The target was a HigA family addiction module antitoxin from Alteromonas: MTMTRNKQLPVKHPGHVFRERVLNRKGMTISEAAKKLRIYRQYLKNFTEGKAPITVSLASNIALFTGISVEFWVRLQSTYDVYMNSRYHA

The starting nanobody, numbered sequentially along its chain, was: QVQLVESGGGLVQTGDSLRLSCAASGRTSDLWAMGWFRQAPGKERELVAAIDLDAGILYYADFAKGRFTISRDNAKNMLYLRMSSLKPEDTAVYYCAASDELGDADRRENYNYWGQGTQVTVSS

Here is the predicted structure of the unmutated complex.
């Protein structure tokens, strides 16, 4: 299986994807999710608002919580970082 | 709540090209992934290509690399599969699929909306 990227498409921050596609779909609050992920609520809040990047540790906890691979979340973060960097240097 | 309708299938000869289209309607704003799968007689439905709509990441099965191109027209809610250098082994029913539940885009079980399929037949 081969992955490439359509560079013309915008890239959502992993925290926005997590809030929109996971938390909102489950009807789960930030407080509930922070407890299940065993992280501080403010940290998760910052992540979901796009103010903090995913770390490998957070990606691991989210992967266990969601059943969606660590590689998925890390790839999304790196794709986002590359996309944002290209806009600053254009 | 999402409907998918494929078109563009048909009978072609080895080496031909063909473009499949998939029109999506309904609550398409909730979709995070769209893709093409195929099923040959007596075989399991398998990934051909997919798009992660949040990141623009394109996934291709090994047999599709270099021959098939997936693309999307966001304004028209259309998904396309351009197939070139077609072989008899590509004969199958091709299905458009979409998902509104986040998962790995290359896994069939993560797609919860399916079209009825369009037949592609490649003769020798």
């Amino acid at each position: 299986m081969t992955m490439t990227r359509n560079k013309q498409l915008p890239v959502k921050h992993p925290g926005h994807v997590f809030r929109e596609r996971v938390l909102n779909r489950k009807g789960m609050t930030i407080s509930e999710a922070a407890k299940k992920l065993r992280i501080y609520r403010q940290y998760l809040k910052n992540f979901t608002e796009g103010k903090a990047p995913i770390t490998v540790s957070l990606a691991s906890n989210i992967a266990l919580f969601t059943g969606i691979s660590v590689e998925f979340w890390v790839r999304l973060q790196s794709t986002y970082d590359v996309y944002m960097n290209s806009r600053y240097h254009a | 709540q999402v409907q998918l309708v494929e078109s563009g299938g048909g009978l072609v000869q080895t080496g031909d090209s063909l473009r499949l289209s998939c029109a999506a309607s309904g609550r398409t704003s909730d979709l995070w992934a769209m893709g093409w799968f195929r099923q040959a007689p007596g075989k399991e439905r398998e990934l051909v290509a997919a798009i992660d709509l949040d990141a623009g990441i394109l996934y291709y099965a090994d047999f599709a690399k270099g021959r098939f191109t997936i693309s999307r027209d966001n304004a028209k809610n259309m998904l396309y599969l351009r197939m070139s250098s077609l072989k008899p082994e590509d004969t199958a029913v091709y299905y458009c699929a979409a998902s509104d539940e986040l998962g790995d885009a290359d896994r069939r079980e993560n797609y919860n909306y399916w079209g009825q399929g369009t037949q592609v037949t490649v003769s020798s």

Structures and binding effects were all computed, so each is a prediction rather than a measurement.

## Round 1: positions 30, 58 and 59

With histidine in place of Asp30, phenylalanine in place of Leu58 and serine in place of Tyr59, computed binding fell sharply. No reliable complex emerged. In the reference, still the starting design, these residues had hydrogen-bonded to the target's Arg21, Thr4 and Arg75, respectively. Serine probably could not match Tyr59's reach, but no mutation was isolated.

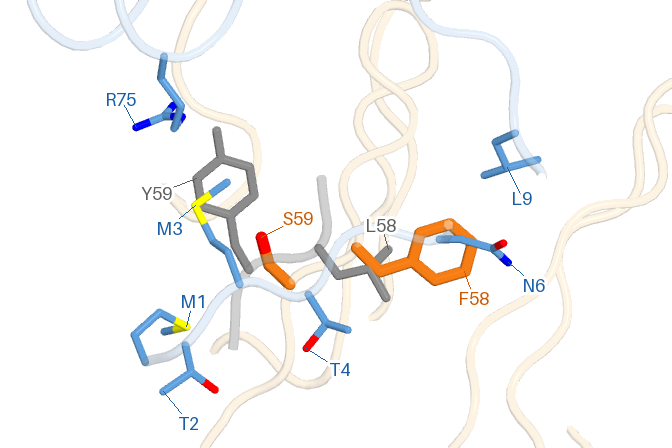
Phe58 and Ser59 near target Met3, Thr4 and Arg75, with old side chains gray, new ones orange and target residues blue. Only one of the repeated predictions is pictured each time, with dashes for its possible hydrogen bonds; a bond that most other predictions lack is treated as absent in the text.

## Round 2: positions 58, 102 and 104

Glutamine in place of Leu58, phenylalanine in place of Leu102 and histidine in place of Asp104 were predicted to diminish binding. Phe102 kept leucine's largely hydrophobic contacts and added the target's Val22, while His104 touched its Ile68 and Ser69. However, the nanobody shifted and position 58 lost its backbone bond to target Thr4, which may have outweighed those gains.

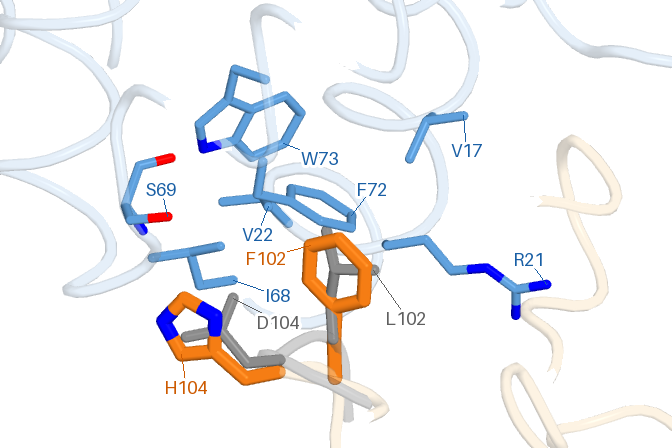
Phe102 and His104 near target Val22, Ile68, Ser69 and Phe72.

## Round 3: positions 57, 58 and 104

Glutamate in place of Ile57, with threonine in place of both Leu58 and Asp104, was predicted to be very damaging. The model found no convincing placement. Ile57 had rested against the target's Met3 and Arg75, and partly burying a charge there may have been costly.

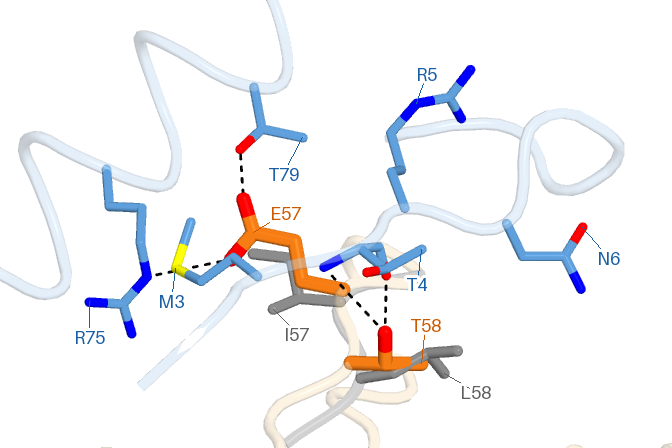
Glu57 and Thr58 near target Met3, Thr4 and Arg75.

## Round 4: positions 29, 54 and 100

Asparagine in place of Ser29, arginine in place of Asp54 and serine in place of Asp100 sent computed binding steeply down. The binding mode became uncertain. Asp54 had formed salt bridges with the target's Lys12 and Arg21, and Asp100 with its Arg25. Reversing one charge and removing the other plausibly clashed with this positive surface.

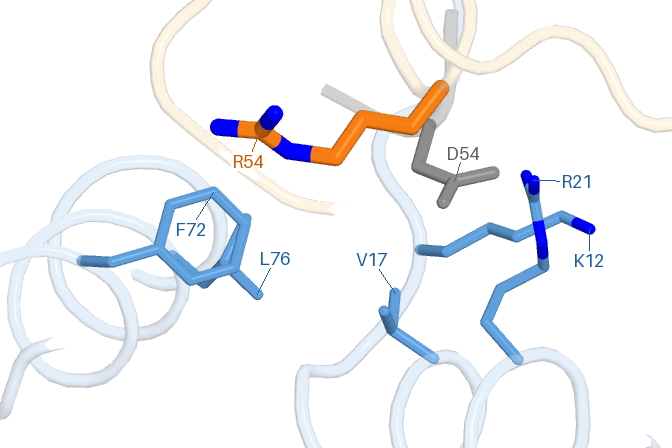
Arg54 near target Lys12, Val17 and Arg21.

## Round 5: position 104

Tryptophan in place of Asp104 was predicted to boost binding, and this design became the reference. The CDR3 aspartate had hydrogen-bonded to the target's Ser69. Tryptophan instead lay against Glu71, Phe72 and Arg75 on a target helix, suggesting that a broad ring was worth more here than that polar bond.

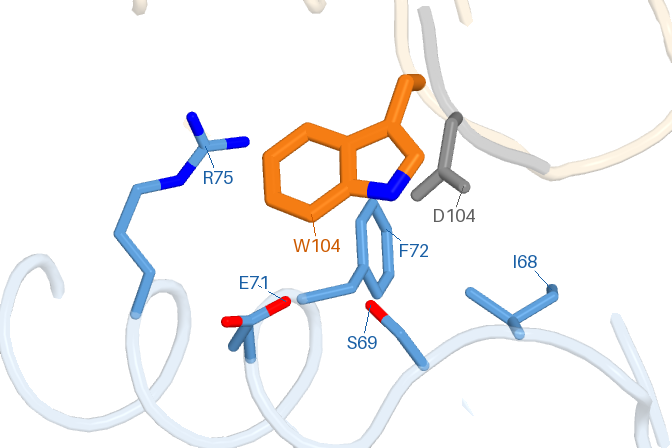
Trp104 near target Ser69, Glu71, Phe72 and Arg75.

## Round 6: position 32

Computed binding went down with tyrosine in place of Trp32. This CDR1 position kept its contact with the target's Arg21 and added Phe72, while the nanobody's Ile57 lost target Met3. The contacts offered no clear explanation.

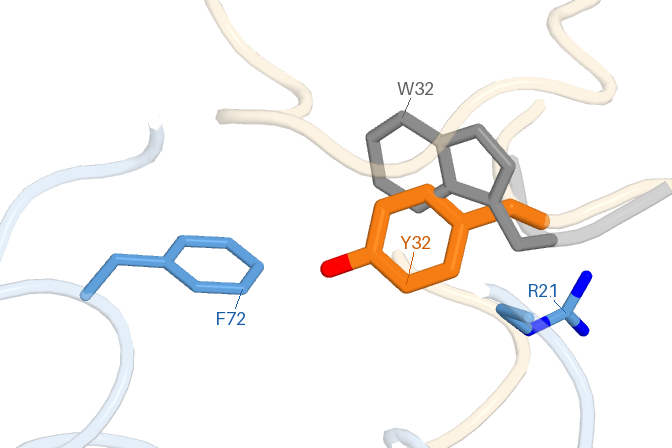
Tyr32 near target Arg21 and Phe72.

## Round 7: positions 57, 58 and 102

Tryptophan in place of Ile57, isoleucine in place of Leu58 and methionine in place of Leu102 were predicted to be advantageous, and all three entered the reference. Trp57, in CDR2, gave up the target's Arg75 but added Thr4, Arg5 and a hydrogen bond to Thr79. Ile58 and Met102 preserved their predecessors' contacts, while the nanobody's Asp54 lost target Lys12. The larger ring was a plausible source of the gain, though it was not tested alone here.

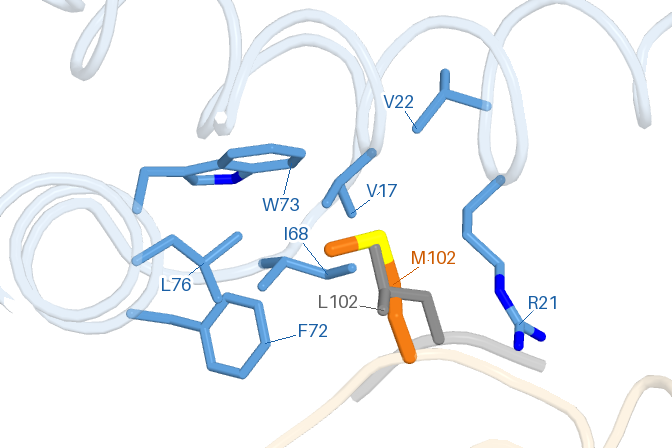
Met102 near target Val17, Ile68, Phe72 and Trp73.

## Round 8: position 107

Lysine in place of Arg107 was predicted to be tolerated, leaving the reference unchanged. Neither side chain touched the target consistently, so exchanging one positive residue for another probably mattered little.

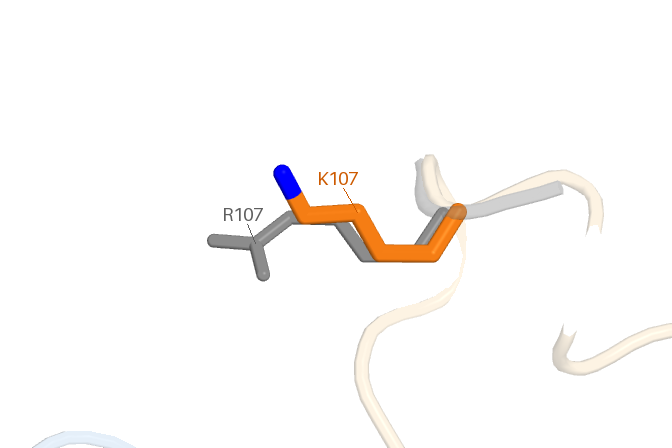
Lys107, with no target residue close enough to be drawn.

## Round 9: position 32

Tyrosine in place of Trp32, tried on the newer reference, left computed binding about level and was not kept. The smaller ring retained the target's Arg21 but lost Val17 and Phe72. Meanwhile, the nanobody's Asp54 recovered its salt bridge and backbone bond to target Lys12, perhaps in compensation.

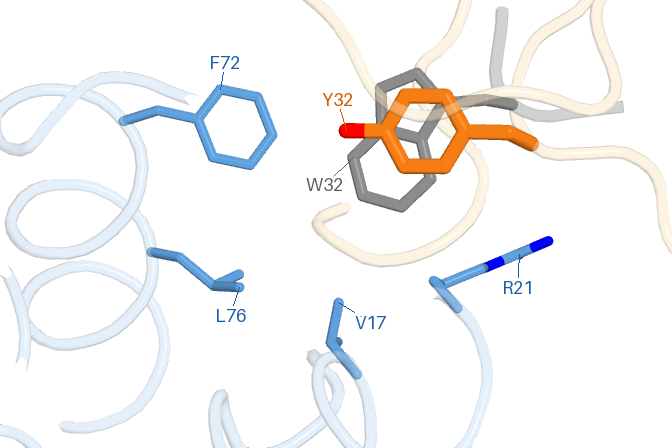
Tyr32 near target Val17, Arg21 and Phe72.

## Round 10: positions 32, 57 and 102

Tyrosine in place of Trp32, isoleucine in place of Trp57 and leucine in place of Met102 were predicted to diminish binding greatly. Leu102 matched methionine's contacts, and Asp54 again recovered target Lys12. Ile57 touched the target's Arg75, but lost Thr4, Arg5 and the hydrogen bond to Thr79, making it the likeliest cause.

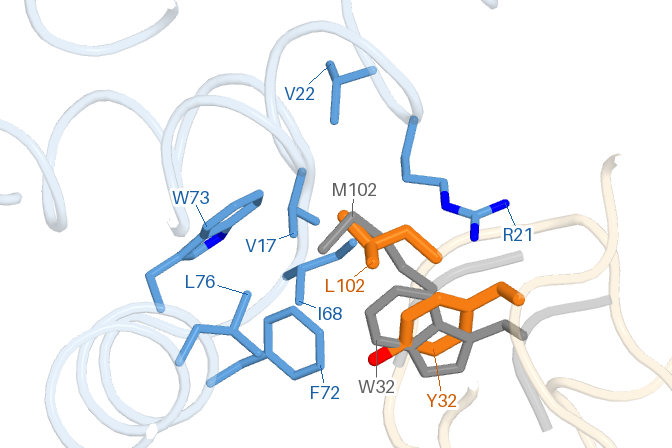
Leu102 and Tyr32 near target Val17, Arg21, Phe72 and Trp73.

## Round 11: positions 32, 53 and 102

Computed binding went up with tyrosine in place of Trp32, phenylalanine in place of Leu53 and leucine in place of Met102, giving a new reference. Tyr32 rested on the target's Arg21, Leu102 kept methionine's contacts, and Asp54 regained target Lys12. Phe53 only grazed the target's Lys12 and Arg21, where leucine had made no lasting contact. Unlike round 10, this design retained Trp57, but the gain could not be assigned to one mutation.

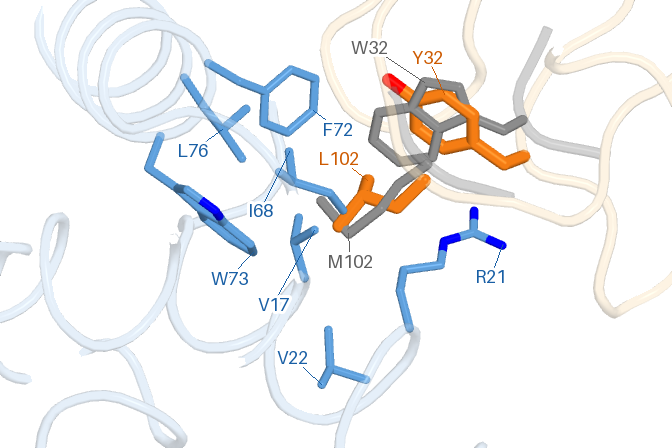
Leu102 and Tyr32 beside target Val17, Arg21, Ile68 and Phe72.

## Round 12: positions 31, 59 and 103

Lysine in place of Leu31, leucine in place of Tyr59 and arginine in place of Gly103 were predicted to be highly damaging. Leu59 still touched the target's Met3, and Arg103, like glycine, scarcely reached its Phe72. The nanobody's positions 30 and 31 lost their backbone bonds to target Arg21, possibly because the added positive charge was repelled.

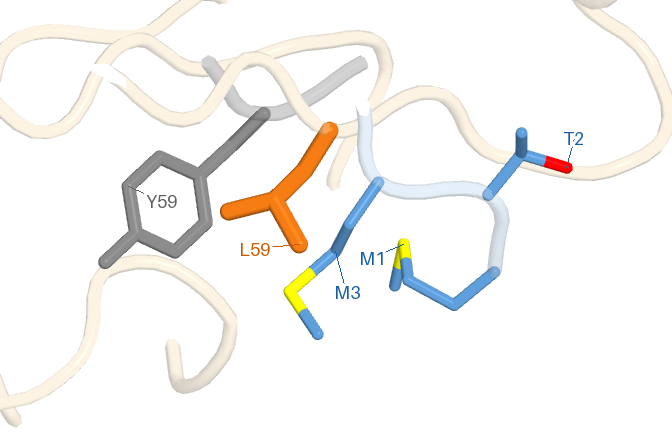
Leu59 near target Met1, Thr2 and Met3.

## Round 13: position 103

Valine in place of Gly103 brought a large drop in computed binding. Both residues merely brushed the target's Phe72, but the nanobody's Trp57 now lost target Phe72, Arg75 and Leu76. CDR3 may have needed glycine's small size or backbone freedom to seat the interface.

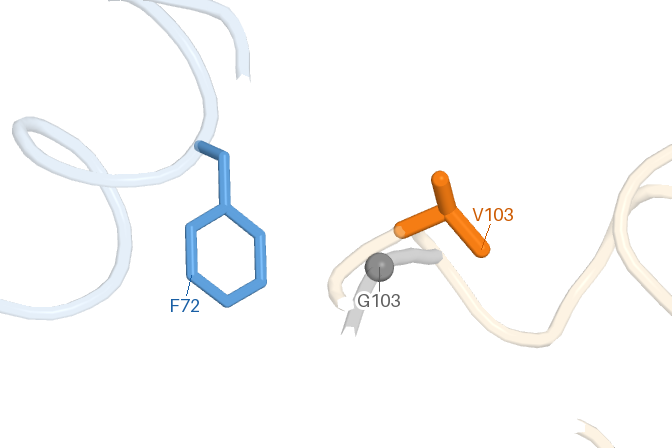
Val103 near target Phe72.

## Round 14: position 57

Isoleucine in place of Trp57, this time alone, was predicted to diminish binding severely. In the reference, tryptophan spanned the target's Met3, Arg5, Phe72, Arg75, Leu76 and Thr79, hydrogen-bonding to the last. Isoleucine retained only Met3 and Arg75. New polar contacts from the nanobody's Asp52 and Tyr59 to target Arg75 apparently could not replace the ring.

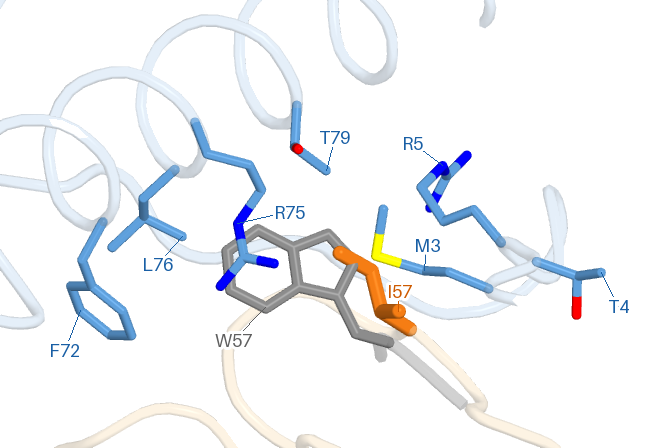
Ile57 near target Met3, Arg5, Arg75 and Thr79.

## Round 15: positions 31, 54 and 59

Computed binding went far down with valine in place of Leu31, serine in place of Asp54 and arginine in place of Tyr59. Ser54 kept the backbone bond to target Lys12 but lost the salt bridges, again hinting that the charge mattered. Val31 also lost its backbone bond to target Arg21, and Arg59 exchanged target Met3 for Met1, so the blame could have been shared.

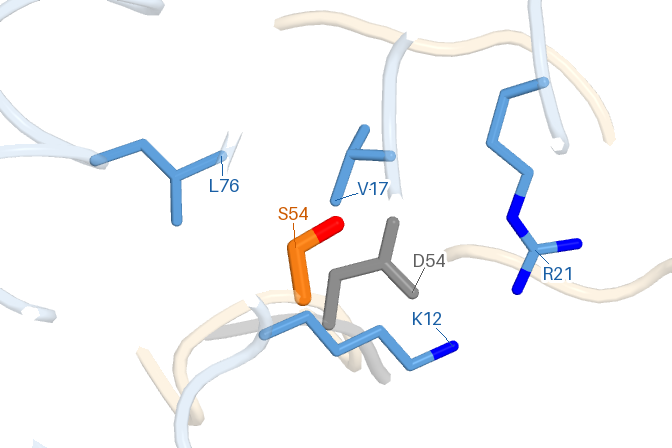
Ser54 near target Lys12, Val17 and Arg21.

## Round 16: position 103

Isoleucine in place of Gly103 was predicted to be strongly damaging. It made little more of the target's Phe72 than glycine had, while the nanobody's Trp57 lost target Phe72 and Leu76. As with valine, a branched side chain seemed to disturb packing elsewhere.

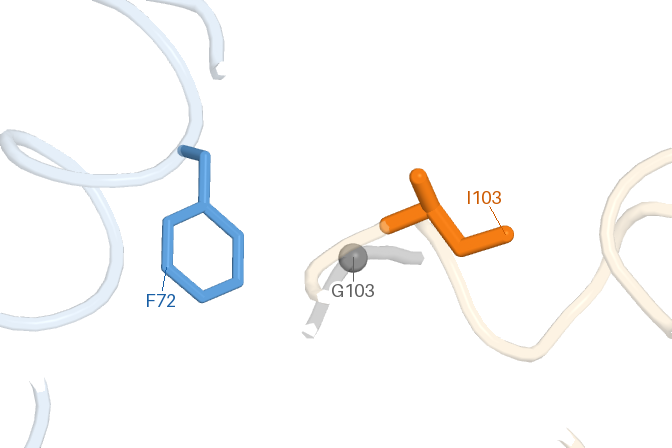
Ile103 near target Phe72.

## Round 17: positions 31, 32 and 56

Arginine in place of Leu31, leucine in place of Tyr32 and tyrosine in place of Gly56 drove computed binding well down. Tyr56 reached the target's Val11, where glycine had only skimmed the surface, but the nanobody moved. Arg31 sat near the target's like-charged Lys12 and Arg21, and Leu32 nearly lost that arginine. Repulsion and added bulk may both have contributed.

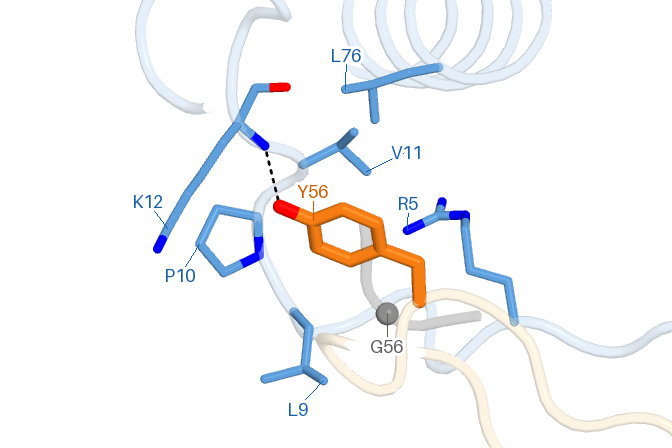
Tyr56 near target Leu9, Pro10, Val11 and Lys12.

## Round 18: position 58

Threonine in place of Ile58 made essentially no difference to computed binding and was not adopted. Packing against the target's Thr4 and Arg5 disappeared, but the backbone bond to Thr4 survived, suggesting that the main chain did most of the work.

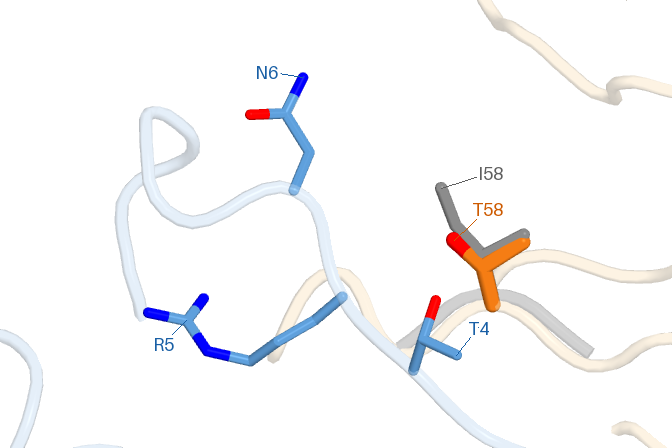
Thr58 near target Thr4, Arg5 and Asn6.

## Round 19: positions 55, 58 and 102

Arginine in place of Ala55, leucine in place of Ile58 and methionine in place of Leu102 were predicted to diminish binding drastically. No dependable arrangement was found. Leu58 and Met102 had each appeared in earlier references, so suspicion fell on Arg55, a bulky positive residue where alanine's backbone had bonded to the target's Arg5.

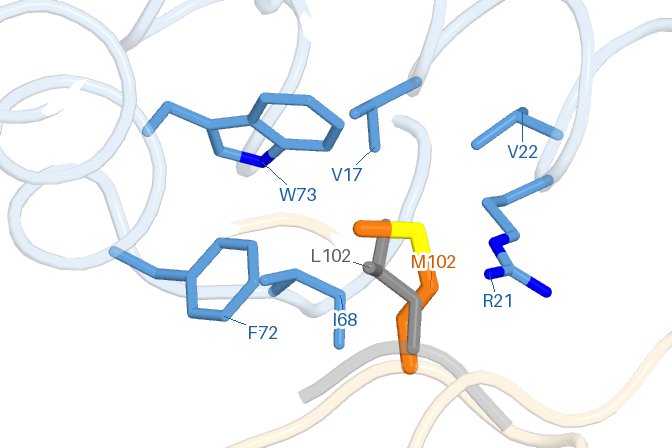
Met102 beside target Val17, Arg21, Ile68 and Trp73.

## The final design and the target's preferences

The best design came from round 11, with computed binding far above the start and a confidently modelled interface. It carried Tyr32, Phe53, Trp57, Ile58 and Trp104: QVQLVESGGGLVQTGDSLRLSCAASGRTSDLYAMGWFRQAPGKERELVAAIDFDAGWIYYADFAKGRFTISRDNAKNMLYLRMSSLKPEDTAVYYCAASDELGWADRRENYNYWGQGTQVTVSS

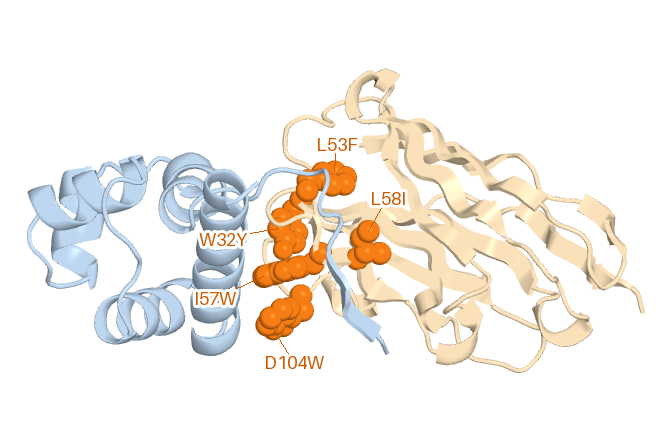
The final complex, with the target pale blue, the nanobody pale orange and side chains that differ from the start as orange spheres.

The predictions favored large rings at two nanobody positions: Trp57, bridging the target's N-terminal strand and the helix bearing Thr79, and Trp104, against target Glu71, Phe72 and Arg75. Leucine or methionine at 102 suited the hydrophobic patch around target Val17, Ile68, Phe72 and Trp73. An aromatic residue at 32 covered target Arg21, with the choice of ring depending on context.

The models also favored keeping Asp54 opposite the target's Lys12 and Arg21, along with backbone bonds from nanobody positions 58 and 60 to target Thr4 and Thr2. They argued against shrinking Trp57 or replacing Gly103. Less certainly, since those mutations came in groups, they discouraged replacing Tyr59 or adding positive charge at 31, 54 or 55, beside a target surface already rich in it.